# Substitutions in a nanobody against mRNA interferase

Target, mRNA interferase: MCRRGDIYYVNFSNLEGSHYQQGRRPALIVSNDLANLHSHLVTVIPLTSQVKKKKELPTHVFLPQGVIKGLKRSSLVLAEQVSTIDKGLLEEKIACVWDKNWLNKIDQALKVQLGL

Starting nanobody (both chains numbered sequentially): QVQLQESGGGLVQAGGSLRLSCAASGRTDDILYMGWFRQAPGTEREFVAAIMRYTGSPYYADSVKGRFTISIDKAKNTVYLQMNSLKPEDTAVYYCAAILFGKDGELDDYWGQGTQVTVSS

Here is the predicted structure of the unmutated complex.
């Protein structure tokens, strides 16, 4: 069972519009665990890439190298890119965000994105 | 591609202060964050502080909040770490880091040579 806070590699599909897929990349599970248990769908936030270098949004959470065990590089959680995907697109689990301080920062970024 | 020049380390007594500096040169336009990590002997390198180069938004490890202040001079691509109320457990080699977008769209971390900070009791 995948859980909120887990980070998996996900092979994102190419979508219509300006976005092109670069293969698989890490993504953070943000759907609640009741949904994660009972649905074939899961809601994720991708890490890194596809942001403007000189702009910082309130939906970004910077994860420095080493603060999340299993993440070998500094990463950027991009809550504005939150999406729901089929669980079948989850590949290997590589990390888990269990520290409540980091989870709270991610929660705040999601609230901004979702107008909550 | 990016070169980092650290300065300001040294020996200080507990309760004292030090200011670290790190100047970036080379391909600095791709730098998203600059910051500091530290490593004591027998430990893994740990995050200390970082700052978003363009906005000045700072980030701190819990262990240094309220004691350390990070700042940046964007025109000089130089990051500073003001370390106050130093404790013996702050003793470590401090590494400057520049965090850039990498080839695969992930972030890549570049490192300086390190500067020793020693806090005596």
């Amino acid at each position: 069972m995948c859980r909120r806070g887990d980070i998996y590699y996900v092979n994102f599909s190419n979508l219509e519009g300006s976005h092109y897929q670069q293969g698989r990349r890490p993504a953070l599970i943000v759907s609640n665990d009741l949904a994660n248990l009972h649905s074939h769908l899961v809601t994720v936030i991708p890490l890194t890439s596809q942001v403007k270098k000189k702009k910082e949004l309130p939906t970004h959470v910077f994860l420095p190298q080493g603060v999340i065990k299993g993440l070998k590089r500094s990463s950027l959680v991009l809550a504005e890119q939150v999406s729901t995907i089929d669980k079948g697109l989850l590949e290997e689990k590589i990390a888990c965000v269990w520290d409540k301080n980091w989870l709270n920062k991610i929660d705040q970024a999601l609230k901004v994105q979702l107008g909550l | 591609q990016v070169q980092l020049q650290e300065s300001g380390g040294g020996l200080v007594q507990a309760g004292g202060s030090l200011r670290l500096s790190c100047a970036a040169s080379g391909r600095t336009d791709d730098i998203l964050y600059m910051g500091w990590f530290r490593q004591a002997p027998g430990t893994e390198r740990e995050f200390v502080a970082a700052i978003m180069r363009y906005t000045g938004s700072p980030y701190y490890a819990d262990s240094v909040k309220g004691r350390f202040t990070i700042s940046i001079d964007k025109a000089k691509n130089t990051v500073y770490l003001q370390m106050n109320s130093l404790k013996p457990e702050d003793t470590a080699v401090y590494y400057c880091a520049a965090i850039l977008f990498g080839k695969d769209g992930e972030l890549d971390d570049y490192w300086g040579q390190g500067t020793q900070v020693t806090v005596s009791s």

All structures and effects on binding were computed, not measured.

## Trial 1

D30G, T55V, D108W and D109E together sharply reduced predicted target engagement relative to the starting design, which remained the working design. Binder D30 and D108 had formed salt bridges with target K53 and R73, while T55 and D109 had hydrogen-bonded to target E56 and S74. The variant had no reliable pose. Removing several polar partners at once was a plausible cause.

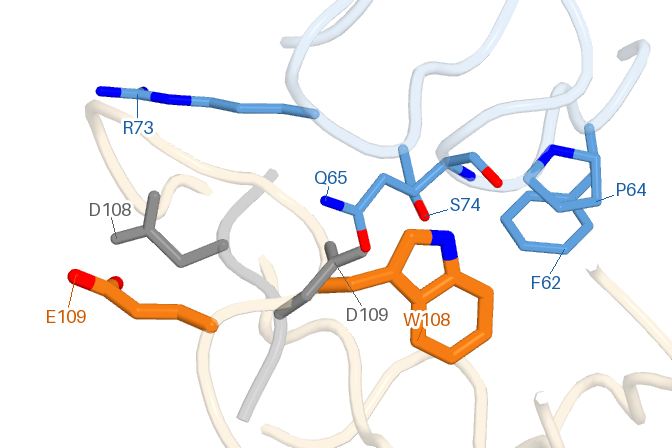
D109E and D108W overlaid on the earlier pose near target Q65, R73 and S74, with old side chains gray, new ones orange and target residues blue. Throughout, dashed lines are the polar contacts of just the one model drawn; the discussion ignores those that don't recur across predictions.

## Trial 2

With Y33F, F101E, G105S and L107I, predicted affinity was severely compromised, and the set was discarded. Binder Y33 had rested against target F62, F101 against V51 and K53, and L107 against S74 and S75. The backbone of binder G105 had bonded to target T48 and S49. No dependable complex emerged, so the responsible substitution could not be identified.

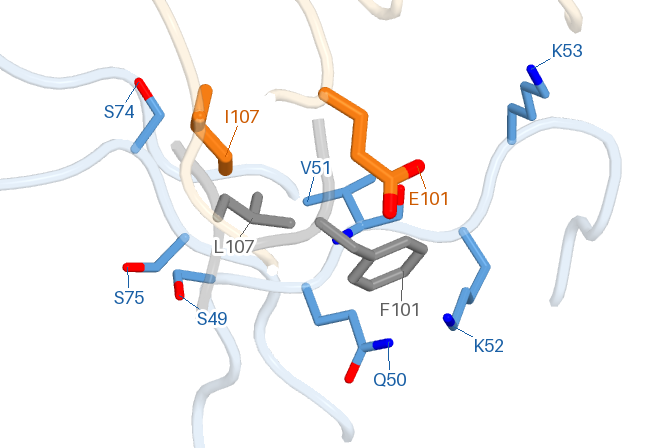
L107I and F101E beside target V51, K52, K53, S74 and S75.

## Trial 3

The M52S, I99W, F101E and L107I substitutions greatly enhanced predicted affinity and became the working design. The pose shifted. In CDR2, S52 hydrogen-bonded to target E56, which methionine had only packed against, while binder T55, S57 and Y59 lost their bonds to it. In CDR3, the larger W99 kept contact with target F62, reached P64 and hydrogen-bonded to S74. Binder E101 formed a salt bridge with target K52 and bonded to the K53 backbone, an acid suiting this lysine-rich loop. Binder I107 lay against target S49, V51, S74 and S75, its backbone bonding to S49 and R73.

F101E and L107I had also appeared in trial 2, so their value evidently depended on the accompanying substitutions.

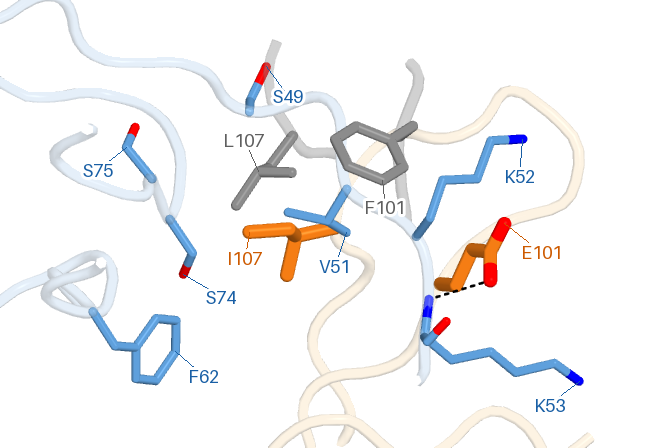
L107I and F101E among target S49, V51, K52, K53, S74 and S75.

## Trial 4

Introducing D29L, Y33L, S52G and S57K lowered predicted binding greatly, and none was kept. Binder D29 had only grazed target K53, but Y33 had covered target E56, F62 and L76. Both Y33 and S52 had hydrogen-bonded to that glutamate, and binder S57 to target K105. The variant could not be placed reliably. Losing the aromatic ring or bringing a lysine near target K105 may have contributed.

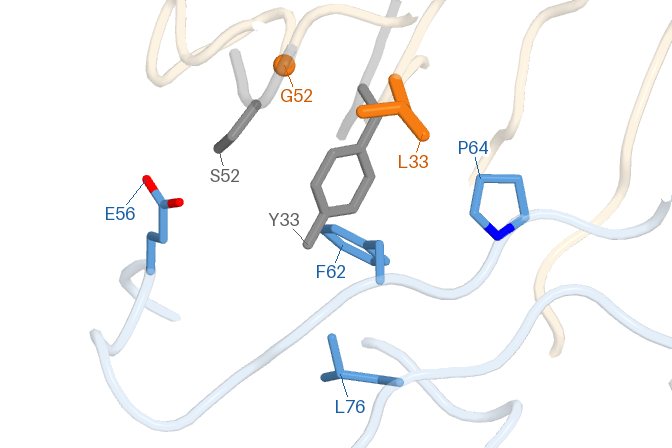
Y33L and S52G with target E56, F62 and L76.

## Trial 5

The combination of S52G, S57R, G102N and K103E hurt predicted binding and was dropped. Binder R57 gained a salt bridge to target E56 and bonds to the L57 and H60 backbone, in place of serine's bond to K105. However, G52 hardly reached target E56, and binder E101 lost its salt bridge to target K52. Binder positions 102 and 103 made no persistent contact before or after. The new arginine contacts apparently did not offset the losses.

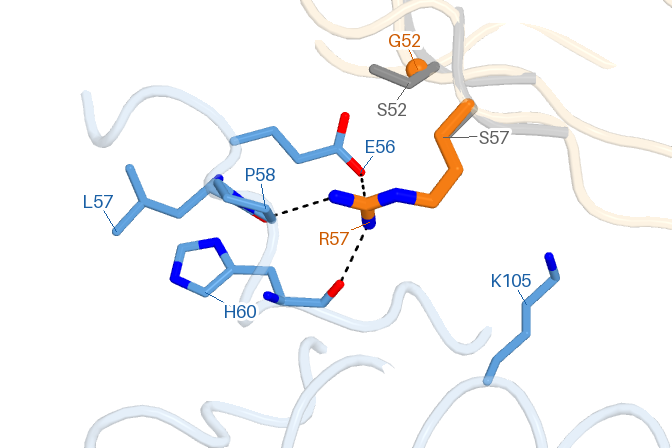
S57R and S52G near target E56, L57, H60 and K105.

## Trial 6

E106L with I107E was a large predicted loss, leaving the working design unchanged. Binder E106 had paired with target R73 and hydrogen-bonded to S49 and Q50, while I107 had nestled against target V51 and its neighbors. No trustworthy pose resulted. The substitutions reversed the polarity of these adjacent CDR3 positions, probably depriving the arginine of its partner and putting a charge where nonpolar packing was preferred.

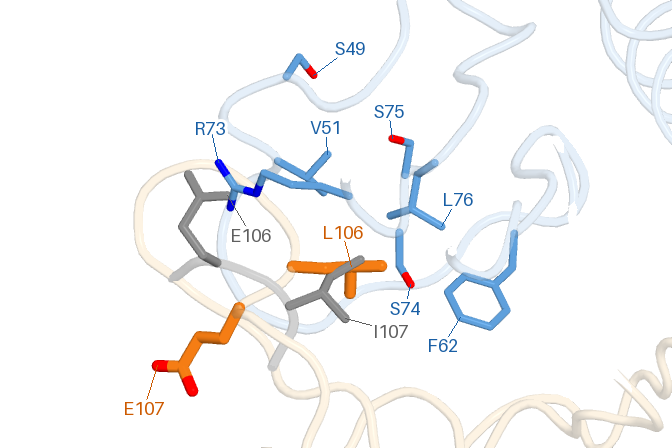
E106L and I107E beside target S49, V51, R73, S74 and S75.

## Trial 7

S52Y, Y59F, G105Y and I107V reduced predicted engagement drastically and were rejected. Binder S52 had bonded to target E56, Y59 to the F62 backbone, and G105 to the V51 backbone, with I107 packed nearby. The variant had no credible placement. Tyrosines may have crowded the small sites at 52 and 105, and F59 lacked a hydroxyl for hydrogen bonding.

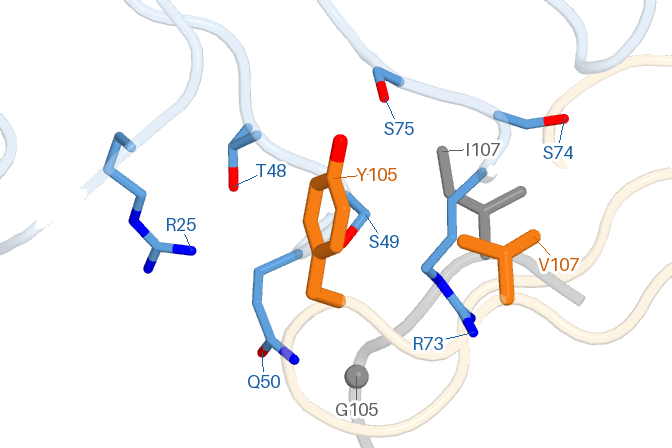
G105Y and I107V overlaid on the earlier pose near target T48, S49, Q50 and S74.

## Trial 8

For Y33V with Y59G, predicted affinity was badly compromised, and the pair was set aside. Both binder tyrosines had lain against target F62, with Y33 also reaching E56 and L76, and Y59 reaching W102 and K105. No convincing pose remained. Removing both rings probably left too little surface to cover this largely hydrophobic patch.

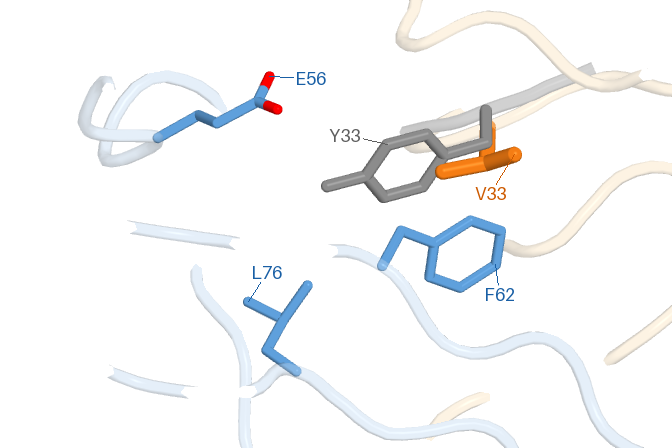
Y33V overlaid on the earlier pose beside target E56, F62 and L76.

## Trial 9

The T55I and D104P substitutions strongly reduced predicted affinity and were not retained. Binder I55 extended its packing from target E56 to L57 and P58. However, P104, which has no backbone NH, lost the backbone bond to target Q50. Binder L32 and Y54 also lost contact with target K53, S57 lost its bond to K105, and binder D62 approached the like-charged target D99. These scattered losses seemed to outweigh the added packing.

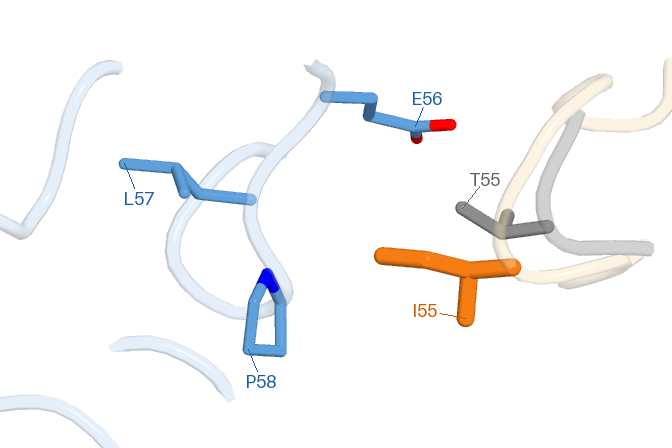
T55I against target E56, L57 and P58.

## Trial 10

Introducing Y33F and T55S left predicted binding about the same, and the working design stood. Binder F33 still packed against target F62 and L76 but lost the hydrogen bond to E56. Binder S55 formed a bond to that glutamate, where threonine had only packed. The ring at 33 thus appeared to matter more than its hydroxyl, although S55 may have compensated.

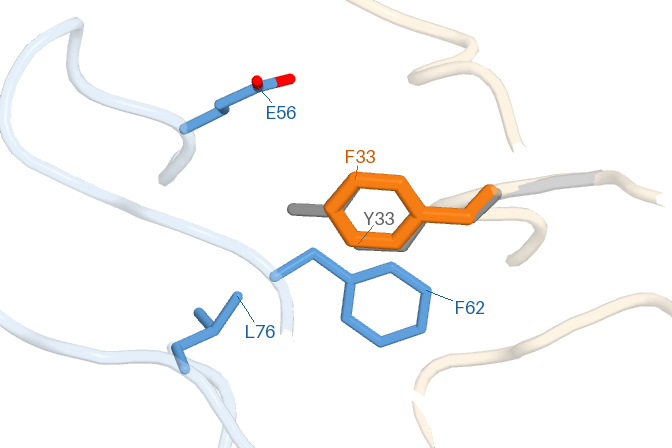
Y33F with target E56, F62 and L76.

## Trial 11

The Y33V and I107N changes hurt predicted binding badly and were discarded. Valine removed the binder ring that had covered target F62 and L76, and asparagine put a polar amide where isoleucine had met target V51. The complex could not be modelled with confidence. Weakening both hydrophobic contacts was a likely explanation.

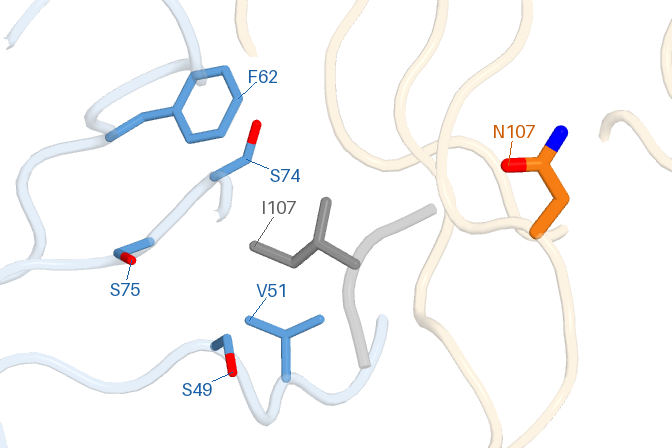
I107N overlaid on the earlier pose near target S49, V51, S74 and S75.

## Trial 12

L32V with T55S was a predicted gain and became the working design. In CDR1, the shorter V32 preserved packing against target V51 and K53. Binder S55 bonded to target E56 through both side chain and backbone. Binder Y54 gained a bond to the target K54 backbone and E101 gained contact with V51, although Y33 lost its bond to E56.

T55S had brought no net gain alongside Y33F, which suggested a contribution from L32V or from keeping the tyrosine, but neither was isolated.

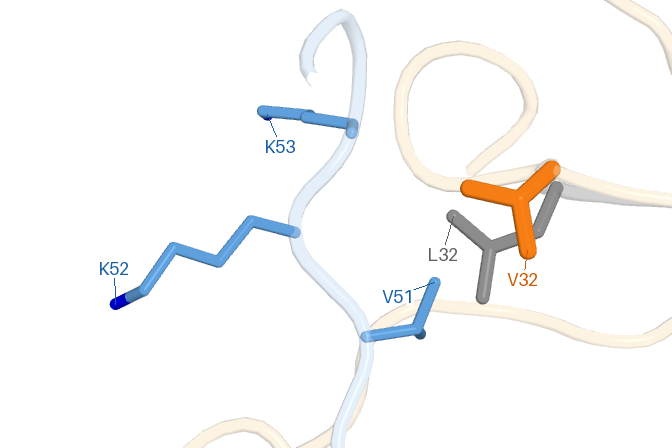
L32V beside target V51, K52 and K53.

## Trial 13

Y54Q, S55R, S57T and I107V reduced predicted engagement and were not carried forward. Binder Q54 bonded along the target backbone from K54 to E56 but gave up packing on K53. Binder R55 reached target P58 yet lost the side-chain bond to E56, and T57 scarcely touched target K105. The smaller V107 kept its backbone bond to target S49 but lost the one to R73, along with packing on S49 and S75. Looser contact at several sites probably accounted for the decline.

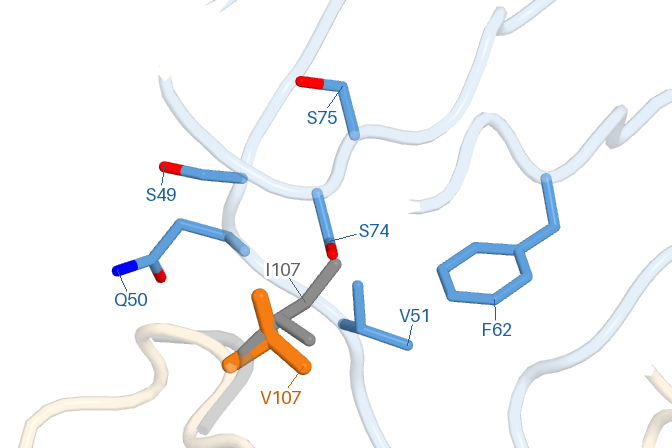
I107V among target S49, V51, S74 and S75.

## Trial 14

With D30E, Y33W, G105T and I107Q, predicted affinity was heavily compromised, and the working design was retained. Binder D30 had paired with target K53, Y33 had covered F62 and L76, and G105 and I107 had bonded to the backbone at V51 and S49. No reliable pose was found. Added bulk at 33 or 105, or polarity at 107, could have been responsible.

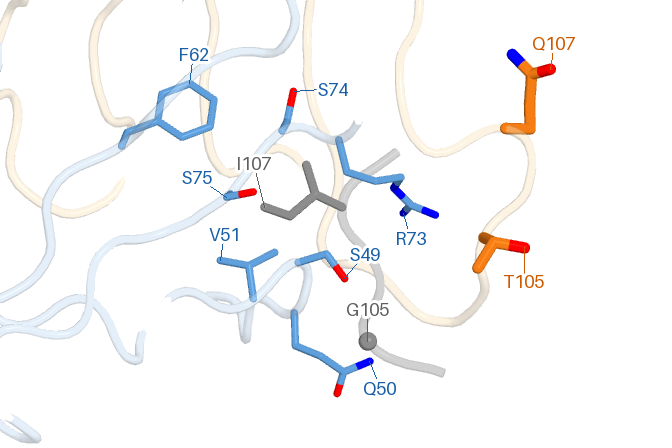
I107Q and G105T overlaid on the earlier pose near target S49, Q50, V51 and S74.

## Trial 15

The Y33D, S55K, S57A and D104E substitutions greatly reduced predicted affinity and were dropped. They replaced the binder ring on target F62 and L76 with a charge, removed the serine hydroxyls bonded to target E56 and K105, and lengthened the residue whose backbone held target Q50. With no dependable pose, a mismatch between aspartate and the hydrophobic patch remained only one plausible cause.

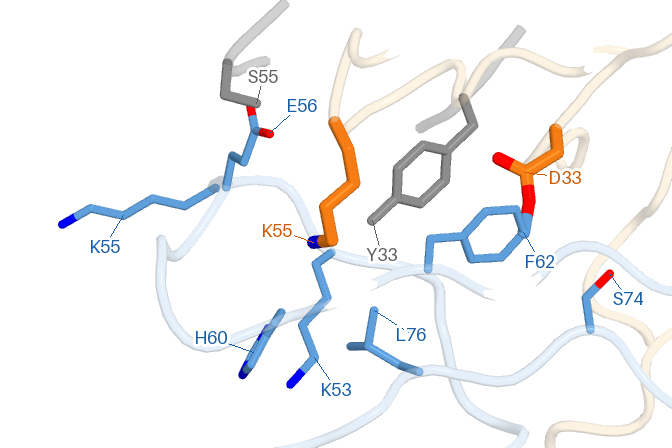
Y33D and S55K near target K55, E56, F62 and L76.

## Trial 16

Introducing E106N and I107Q lowered predicted binding steeply, and neither was kept. Binder N106 made no lasting contact, losing the salt bridge to target R73 and the bonds to S49 and Q50. Binder Q107 offered only a hydrogen bond to target S74 in place of isoleucine's packing and backbone bonds. Binder Y33 also lost contact with target L76. Neutral amides seemed unable to replace this acidic and hydrophobic pair.

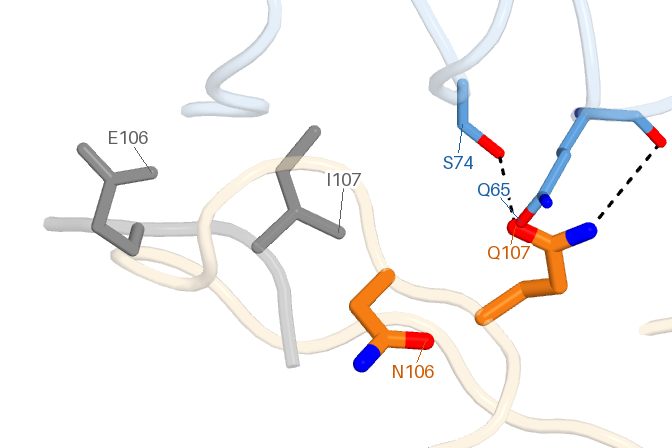
I107Q and E106N near target Q65 and S74, with the old binder overlaid on the new pose.

## The final design

The best design came from trial 12 and carried L32V, M52S, T55S, I99W, F101E and L107I. Its predicted binding was far better than that of the starting nanobody, and its interface was modelled with confidence.

Final sequence: QVQLQESGGGLVQAGGSLRLSCAASGRTDDIVYMGWFRQAPGTEREFVAAISRYSGSPYYADSVKGRFTISIDKAKNTVYLQMNSLKPEDTAVYYCAAWLEGKDGEIDDYWGQGTQVTVSS

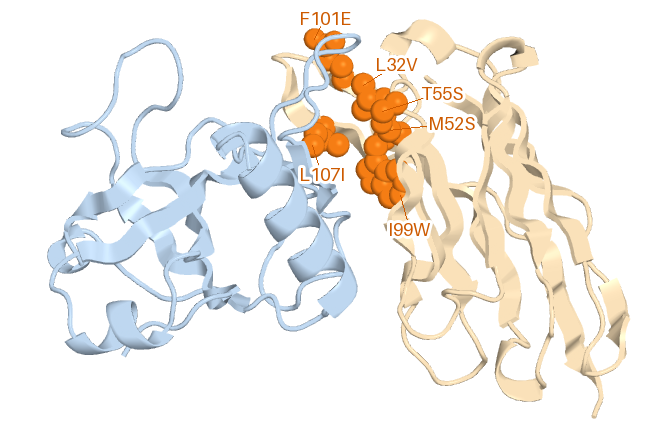
The final complex, with the target pale blue, the binder pale orange and side chains differing from the start as orange spheres.

## What the predictions favored

Because substitutions came in groups, these preferences were inferred from recurring patterns and contacts.

Around target F62, the predictions favored aromatic binder residues: tyrosine or phenylalanine at 33, tyrosine at 59 and tryptophan at 99, with framework F47 covering nearby target P64 and W102. Target E56 was best served by small hydroxyl side chains at binder 52 and 55, and target K105 by serine at 57. Along the target loop from V51 to K54, the best design placed acids at 30 and 101, valine at 32 and tyrosine at 54.

In CDR3, the predictions favored keeping D104 and G105 for backbone bonds to target Q50 and V51, glutamate at 106 for target R73, and isoleucine at 107 for packing between target V51 and S75. Every variant with a nonaromatic residue at 33, a side chain at 105, a neutral residue at 106 or a polar residue at 107 fared far worse, making these the clearest changes to avoid.